# Designing a minibinder against the ferredoxin-type protein NapF

The target is the ferredoxin-type protein NapF from Gammaproteobacteria, possibly a single domain of it.

Target sequence: MTDNLSRRGFFRQASGRGDVRRPPWTGDDFTDQCTRCNACIDACPEAILIRGDGGFPEIRFDVNGCTLCGDCVAVCEEAVFDTARPAFPWHASIQSHCLALAGIHCQSCQDACDYNAIQFPPRLGSAPRPELDTDACVGCGACLPACPNNAIALEVANG

Starting binder: SYEREARKVLRAIVEKVAKGEEGLTMKELELLRRYLRNAKKFSPETKEYIYETLKEIEKKVKGNKEFIRMLKRLIQIIKHQ

Predicted starting complex, target first:
């Protein structure tokens, strides 16, 4: 646990503790507070929240990213969300099988990024390569479905 | 500059919305999105102007879900800059 194998989390943990991705602005106590009412899933205009293991909401970036709209926060009647914290604990990471790293022209992830966190600086004599600014990345996931080679992962920031 | 171009395209969107032509603005909305990615460099006055104008459009437009979805996306981009 984060030290937490605290009593309150022990019996509600699904397998795969750090693998589950939760809605924005949520913390490690999500399953202790969430009543599994599905209001946030129904409210998401991007349709990225789904009913996961144990009936608890999960987030997936198969089609869309999060726009940070807060509609999930607005409909939740519980103290699950805290918009004062970063929306997500992860940032995007470009994997070695990226087409642009292999010299193929591709800037789809840059086009999808609303925050200009992915740049392709010009290079003399070679195709541009992606560079990710983790400080600019909000973790929204929009670049994942935009990548034609599935070469973008989400990595938890170690702080 | 992106700041001047953002104001220009926003005015074009406002004019079309005023005529009830919001369904004809998707290219302008995408262009505005591209300019707003650089909004950290905009003056505070321009950021406030863009945010407030987009919020006003949001209040006035009903029924076009694609337009409203894109408009909400733009509002969040400028808000988080």
């Amino acid at each position: 646990m984060t030290d937490n194998l605290s009593r309150r989390g022990f019996f509600r943990q699904a397998s795969g503790r750090g693998d589950v991705r939760r809605p924005p602005w949520t913390g490690d106590d999500f399953t202790d507070q969430c009543t599994r009412c599905n209001a946030c899933i129904d409210a998401c205009p991007e349709a990225i929240l789904i009913r996961g293991d144990g009936g608890f909401p999960e987030i997936r970036f198969d089609v869309n990213g999060c726009t940070l709209c807060g509609d999930c926060v607005a409909v939740c009647e519980e103290a699950v969300f805290d918009t004062a914290r970063p929306a997500f604990p992860w940032h995007a990471s470009i994997q070695s099988h990226c087409l642009a790293l292999a010299g193929i022209h591709c800037q789809s992830c840059q086009d999808a990024c609303d925050y200009n966190a992915i740049q392709f600086p010009p290079r003399l004599g070679s195709a541009p390569r992606p560079e990710l600014d983790t400080d600019a990345c909000v973790g929204c996931g929009a670049c994942l479905p935009a990548c034609p080679n599935n070469a973008i992962a989400l990595e938890v920031a170690n702080g | 500059s992106y700041e001047r171009e953002a104001r220009k395209v926003l005015r074009a969107i406002v004019e079309k919305v005023a005529k009830g032509e919001e369904g004809l603005t998707m290219k302008e909305l995408e262009l505005l999105r591209r300019y707003l990615r650089n909004a950290k460099k905009f003056s505070p006055e321009t950021k406030e102007y863009i945010y407030e104008t987009l919020k006003e459009i949001e209040k006035k437009v009903k029924g076009n879900k694609e337009f409203i979805r894109m408009l909400k996306r733009l509002i969040q981009i400028i808000k988080h800059q």

Every verdict on binding comes from a predicted interface, so structures and outcomes alike are computed rather than measured.

## Helix 4: positions 76 and 77

Q: The binder's Q76 rests against the target's T67, L68 and C69. What does Q76H do to the starting design?

A: It is predicted to impair binding severely, and the mutant has no reliable pose. A rigid ring may fit this loop less easily than glutamine does.

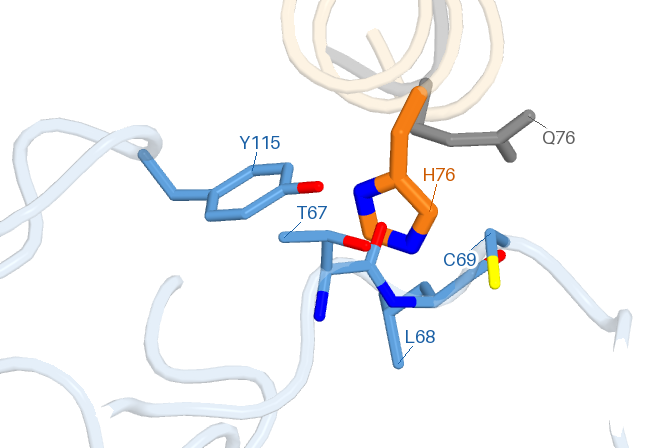
Q76H laid onto the earlier design's pose near target T67, L68 and C69, with the old side chain gray, the new one orange and target residues blue. Each close-up shows one of several predicted models, with close polar atoms joined by dashes; the text follows the consensus of the predictions, so the two can differ.

Q: The binder's I77 lies against the target's D114. How does I77W fare?

A: This mutant is expected to be a much weaker binder. Its placement is uncertain, but the large indole plausibly crowds D114, which the binder's R33 and R73 also engage.

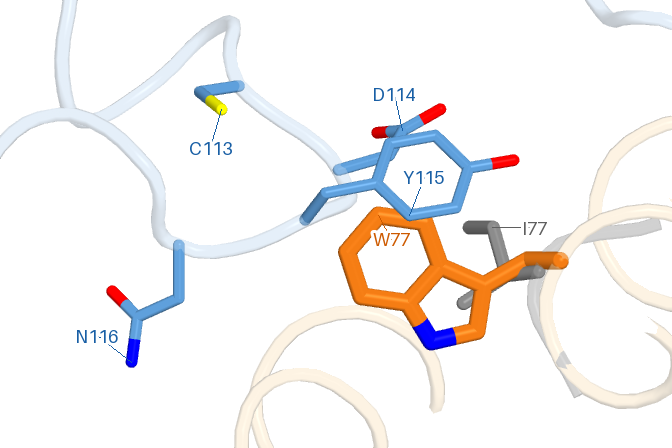
I77W laid onto the earlier design's pose, beside target D114 and Y115.

Q: What if Q76R puts a long, charged side chain against the target's T67, L68 and C69?

A: The change is predicted to weaken binding. Arginine keeps L68 and C69, loses T67, reaches the target's W25 and hydrogen bonds to the L68 backbone. Its flexibility may accommodate it better than histidine, yet the new contacts bring no net benefit.

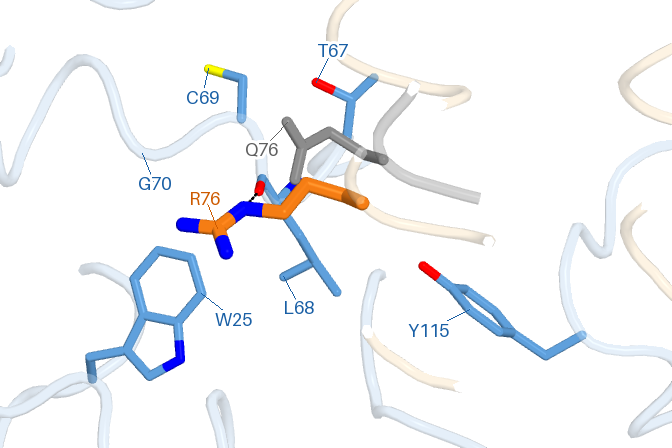
Q76R with target W25, T67, L68 and C69.

## The arginines of helices 2 and 4

Q: On helix 2, the binder's R37 hydrogen bonds to the backbone of target Q110 and leans on D114. Can R37F stand in?

A: Binding is predicted to weaken sharply, with no dependable pose. Phenylalanine cannot donate that hydrogen bond and offers no positive charge to an acidic patch, which probably explains the loss.

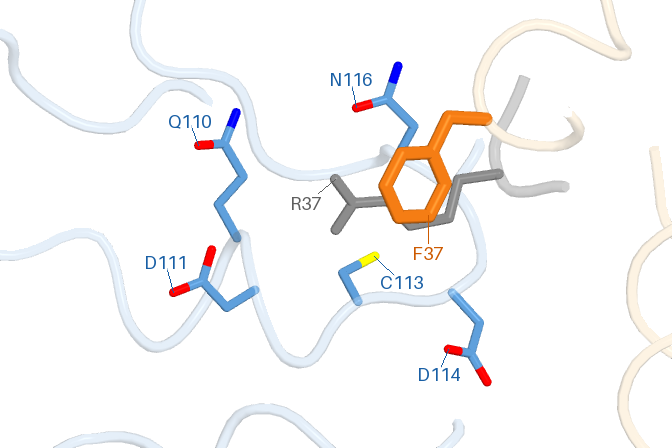
R37F with target Q110, D114 and N116.

Q: On helix 4, the binder's R69 forms a salt bridge with target E46 and a hydrogen bond with N64. What follows from R69A?

A: The mutant is predicted to bind more weakly, and its position on the target is unclear. Alanine can make neither interaction, so an anchor is likely lost.

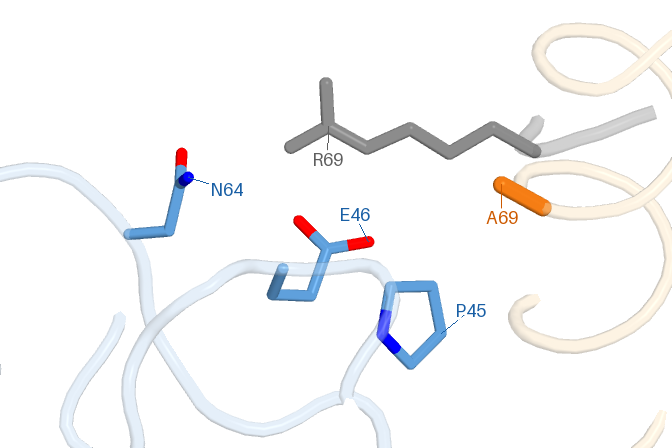
R69A with target P45, E46 and N64.

Q: The binder's R33 hydrogen bonds to the backbone of target D111 and pairs with the charge of D114. How is the reversal R33E received?

A: It is predicted to impair binding greatly, and no convincing pose emerges. Glutamate presumably turns attraction into repulsion beside these aspartates. The starting sequence remains the working design.

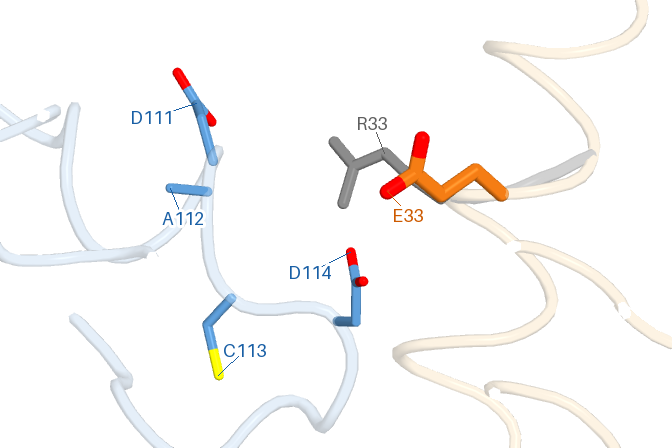
R33E laid onto the earlier design's pose, near target D111 and D114.

## Along the face of helix 4

Q: Q76A trims the binder's glutamine, which touches target T67, L68 and C69, to a methyl group. What is the effect?

A: The mutant is expected to be a much stronger binder, and it becomes the working design. A76 touches only L68, while the binder's R69 now packs against target E46 and its K72 against D71. Since both larger replacements fared badly, a small residue probably lets the helix settle more comfortably. Alanine also favors helical structure.

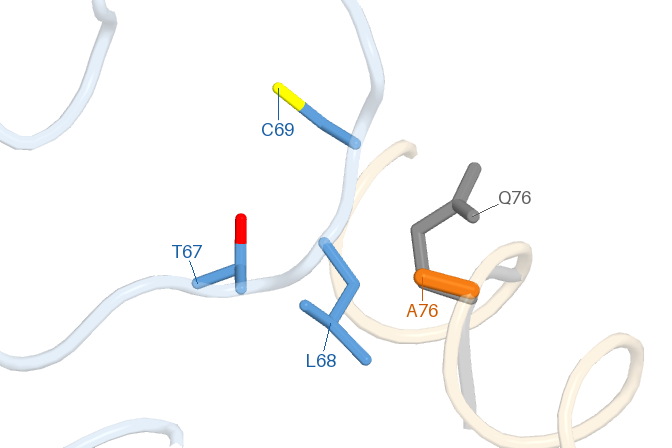
Q76A with target T67, L68 and C69.

Q: With A76 in place, what does I77Y do to the isoleucine's contact with target D114?

A: The design is predicted to bind far more weakly, and it cannot be placed with confidence. Together with tryptophan, this suggests too little room for an aromatic ring.

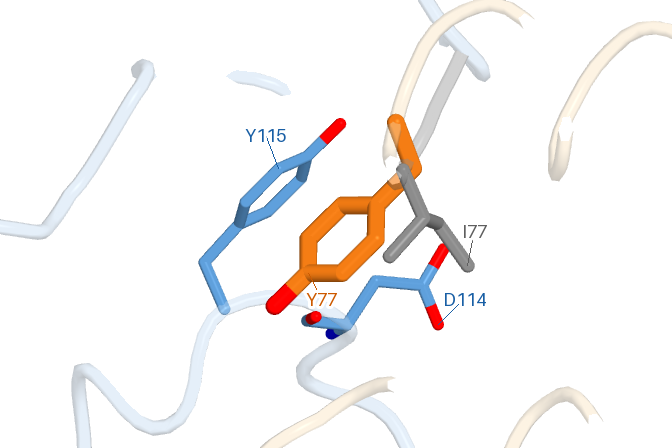
I77Y laid onto the earlier design's pose, beside target D114 and Y115.

Q: The binder's R73 lies along target T67 and makes a salt bridge to D114. Is R73I tolerated?

A: A steep weakening of binding is predicted, without a trustworthy pose. Isoleucine is short, branched and neutral, so the missing charge pair is a likely cause.

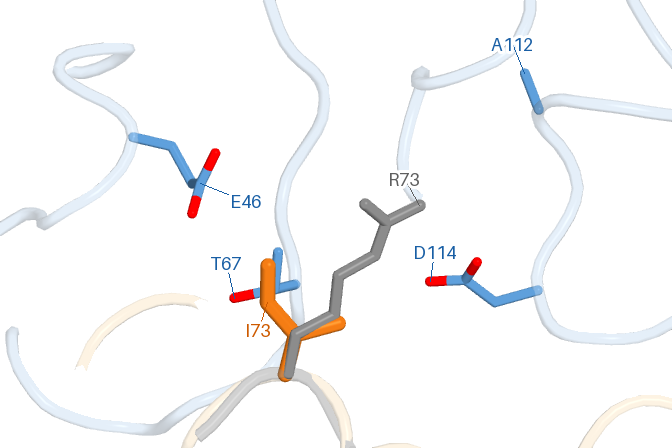
R73I laid onto the earlier design's pose, near target T67 and D114.

Q: The binder's K72 both packs against target D71 and forms a salt bridge with it. What about K72Y?

A: This change is predicted to impair binding heavily. Y72 holds no lasting contact with the target, suggesting that the site depends on lysine's charge and flexible reach.

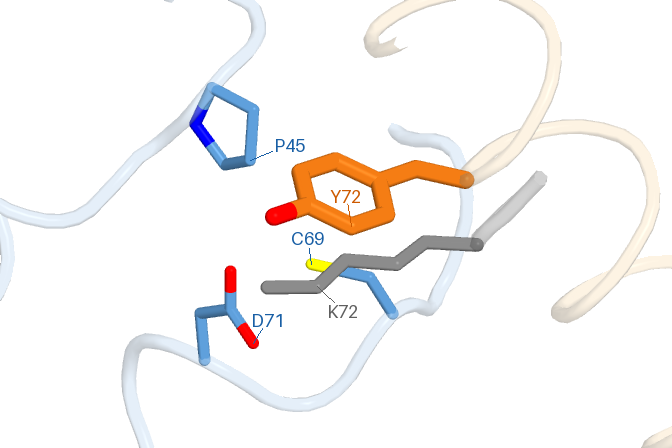
K72Y with target P45, C69 and D71.

Q: R73W offers a broad ring in place of the arginine touching target T67 and D114. How does it compare?

A: Here a far weaker binder is expected, with an unresolved pose. Tryptophan adds surface but, like isoleucine, cannot balance the charge of D114.

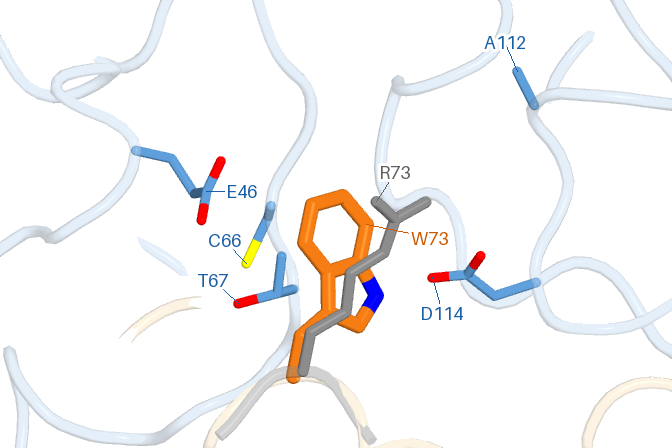
R73W laid onto the earlier design's pose, near target T67 and D114.

Q: In the working design, the binder's R69 packs against target E46 and pairs with its charge. What does R69Y bring?

A: It is predicted to weaken binding substantially. Tyrosine still touches E46 and hydrogen bonds to it, but the salt bridge is gone, and the binder's K72 stops packing against target D71. A neutral hydrogen bond seems a poor substitute for the charge pair.

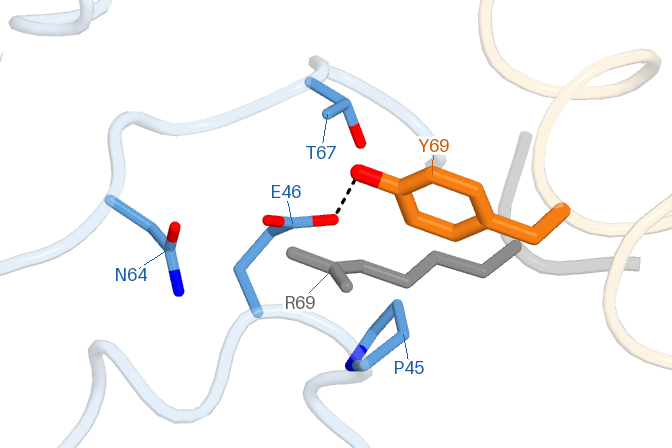
R69Y with target E46, N64 and T67.

## Around the target's D114 and Y115

Q: The binder's R37 now hydrogen bonds to the target's Q110 backbone, rests on D114 and bonds through its own backbone to N116. What happens with R37Y?

A: The mutant is predicted to bind much more weakly. Y37 merely packs against N116. The binder's N38 also loses its hydrogen bond to N116, and K72 its packing on target D71. As with phenylalanine, a ring apparently cannot sustain this polar network.

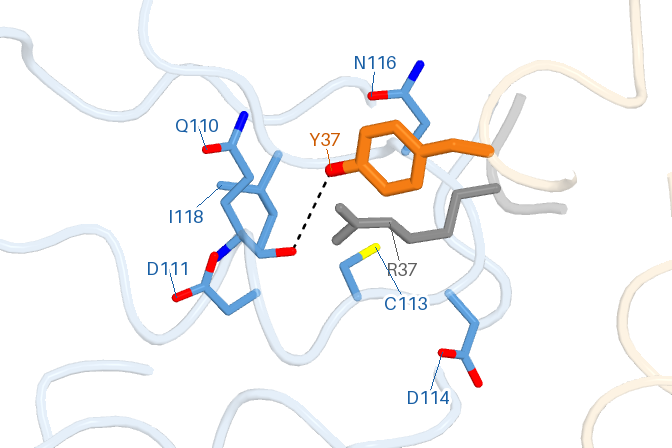
R37Y with target Q110, D114 and N116.

Q: Methionine is long and flexible, like the binder's R73 that reaches target T67 and D114. How does R73M turn out?

A: It is predicted to impair binding drastically, leaving the pose in doubt. Branched, aromatic and flexible neutral replacements have all fared alike, which points to the positive charge as the key property.

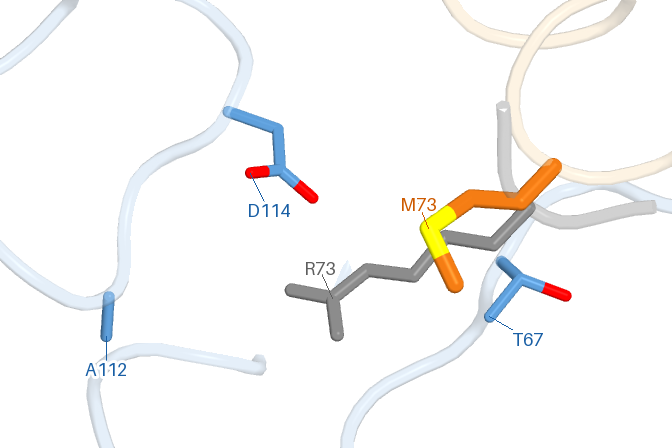
R73M with target T67, A112 and D114.

Q: At the end of helix 4, the binder's H80 touches target L68 and Y115. What does H80Y do?

A: It is predicted to strengthen binding, so it joins Q76A in the working design. Y80 keeps L68 and trades Y115 for the target's W25. The binder's R33 gains packing on target D114, and K72 shifts its packing from target D71 to C69. The larger ring probably covers the hydrophobic W25 and L68 better than histidine can.

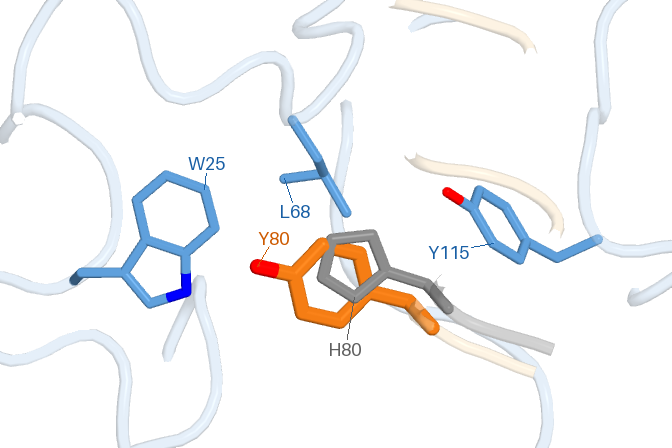
H80Y with target W25, L68 and Y115.

## Helix 1 and the start of helix 4

Q: The binder's V9, on helix 1, makes no persistent target contact. Does V9A matter?

A: Predicted binding is essentially unchanged, and the change is not kept. A9 also stays clear of the target, which likely accounts for the neutral result.

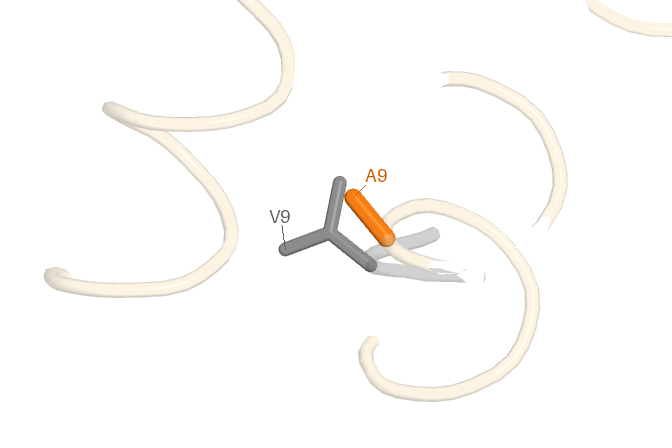
V9A, with no target residue close enough to be drawn.

Q: The binder's V17, further along that helix, has no regular partner on the target either. What comes of V17A?

A: The mutant is expected to bind about as well, and the working design stands. A17 gains no contact. The binder's R33 stops packing against target D114, apparently at little cost.

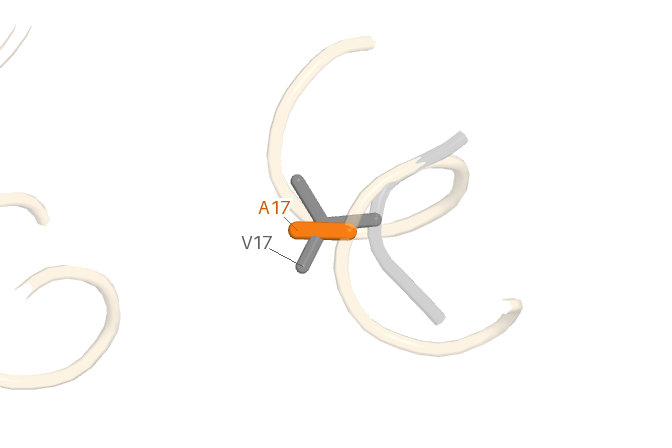
V17A, with no target residue close enough to be drawn.

Q: The binder's I68 sits next to R69 but has no stable target contact. What does I68L do?

A: No appreciable difference in binding is predicted, so isoleucine stays. The leucine does not engage the target either, and the similar side chain probably leaves the helix undisturbed.

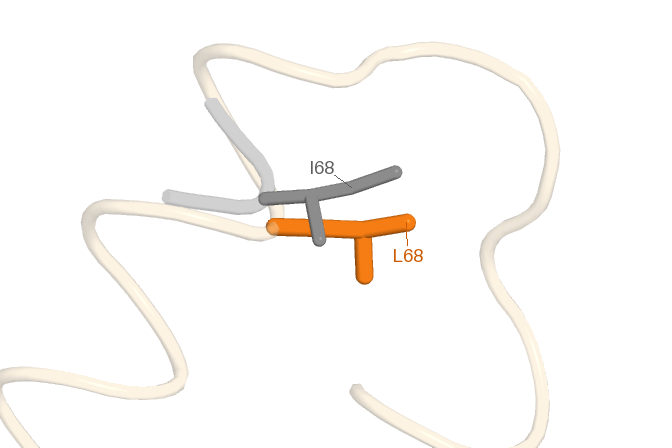
I68L, with no target residue close enough to be drawn.

## The whole interface

The best design overall is Q76A+H80Y. It has a confidently modelled interface and is predicted to bind far more tightly than the starting design.

Final binder: SYEREARKVLRAIVEKVAKGEEGLTMKELELLRRYLRNAKKFSPETKEYIYETLKEIEKKVKGNKEFIRMLKRLIAIIKYQ

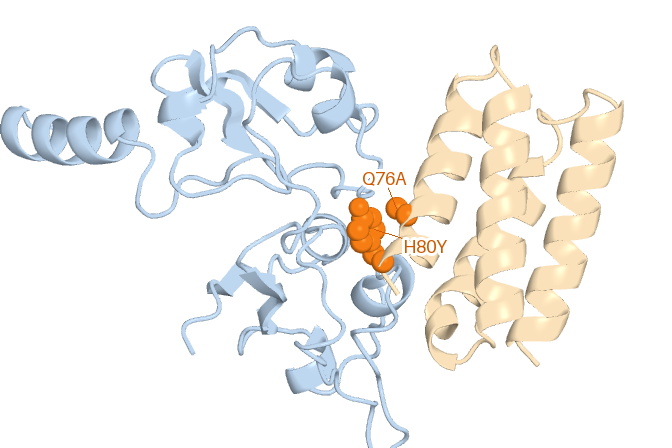
The final complex, with the target pale blue, the binder pale orange and the side chains that differ from the start as orange spheres.

The predictions favor positive side chains facing the target's acidic residues. On helix 2, the binder's R33 and R37 gather around target D114 and bond to the backbones of D111 and Q110, respectively. On helix 4, R69, K72 and R73 pair with target E46, D71 and D114. The binder's N38 also hydrogen bonds to target N116, and its Q81 touches Y115, though neither was varied.

Toward the end of helix 4, the predictions favor a careful fit: small alanine at 76 against target L68, isoleucine at 77 against D114, and tyrosine at 80 over W25 and L68. They argue against removing or reversing the interface's positive charges, against large side chains at 76, and against aromatic rings at 37, 69, 72, 73 or 77. The modest changes tried at binder positions 9, 17 and 68, away from the contacts, offer no predicted gain.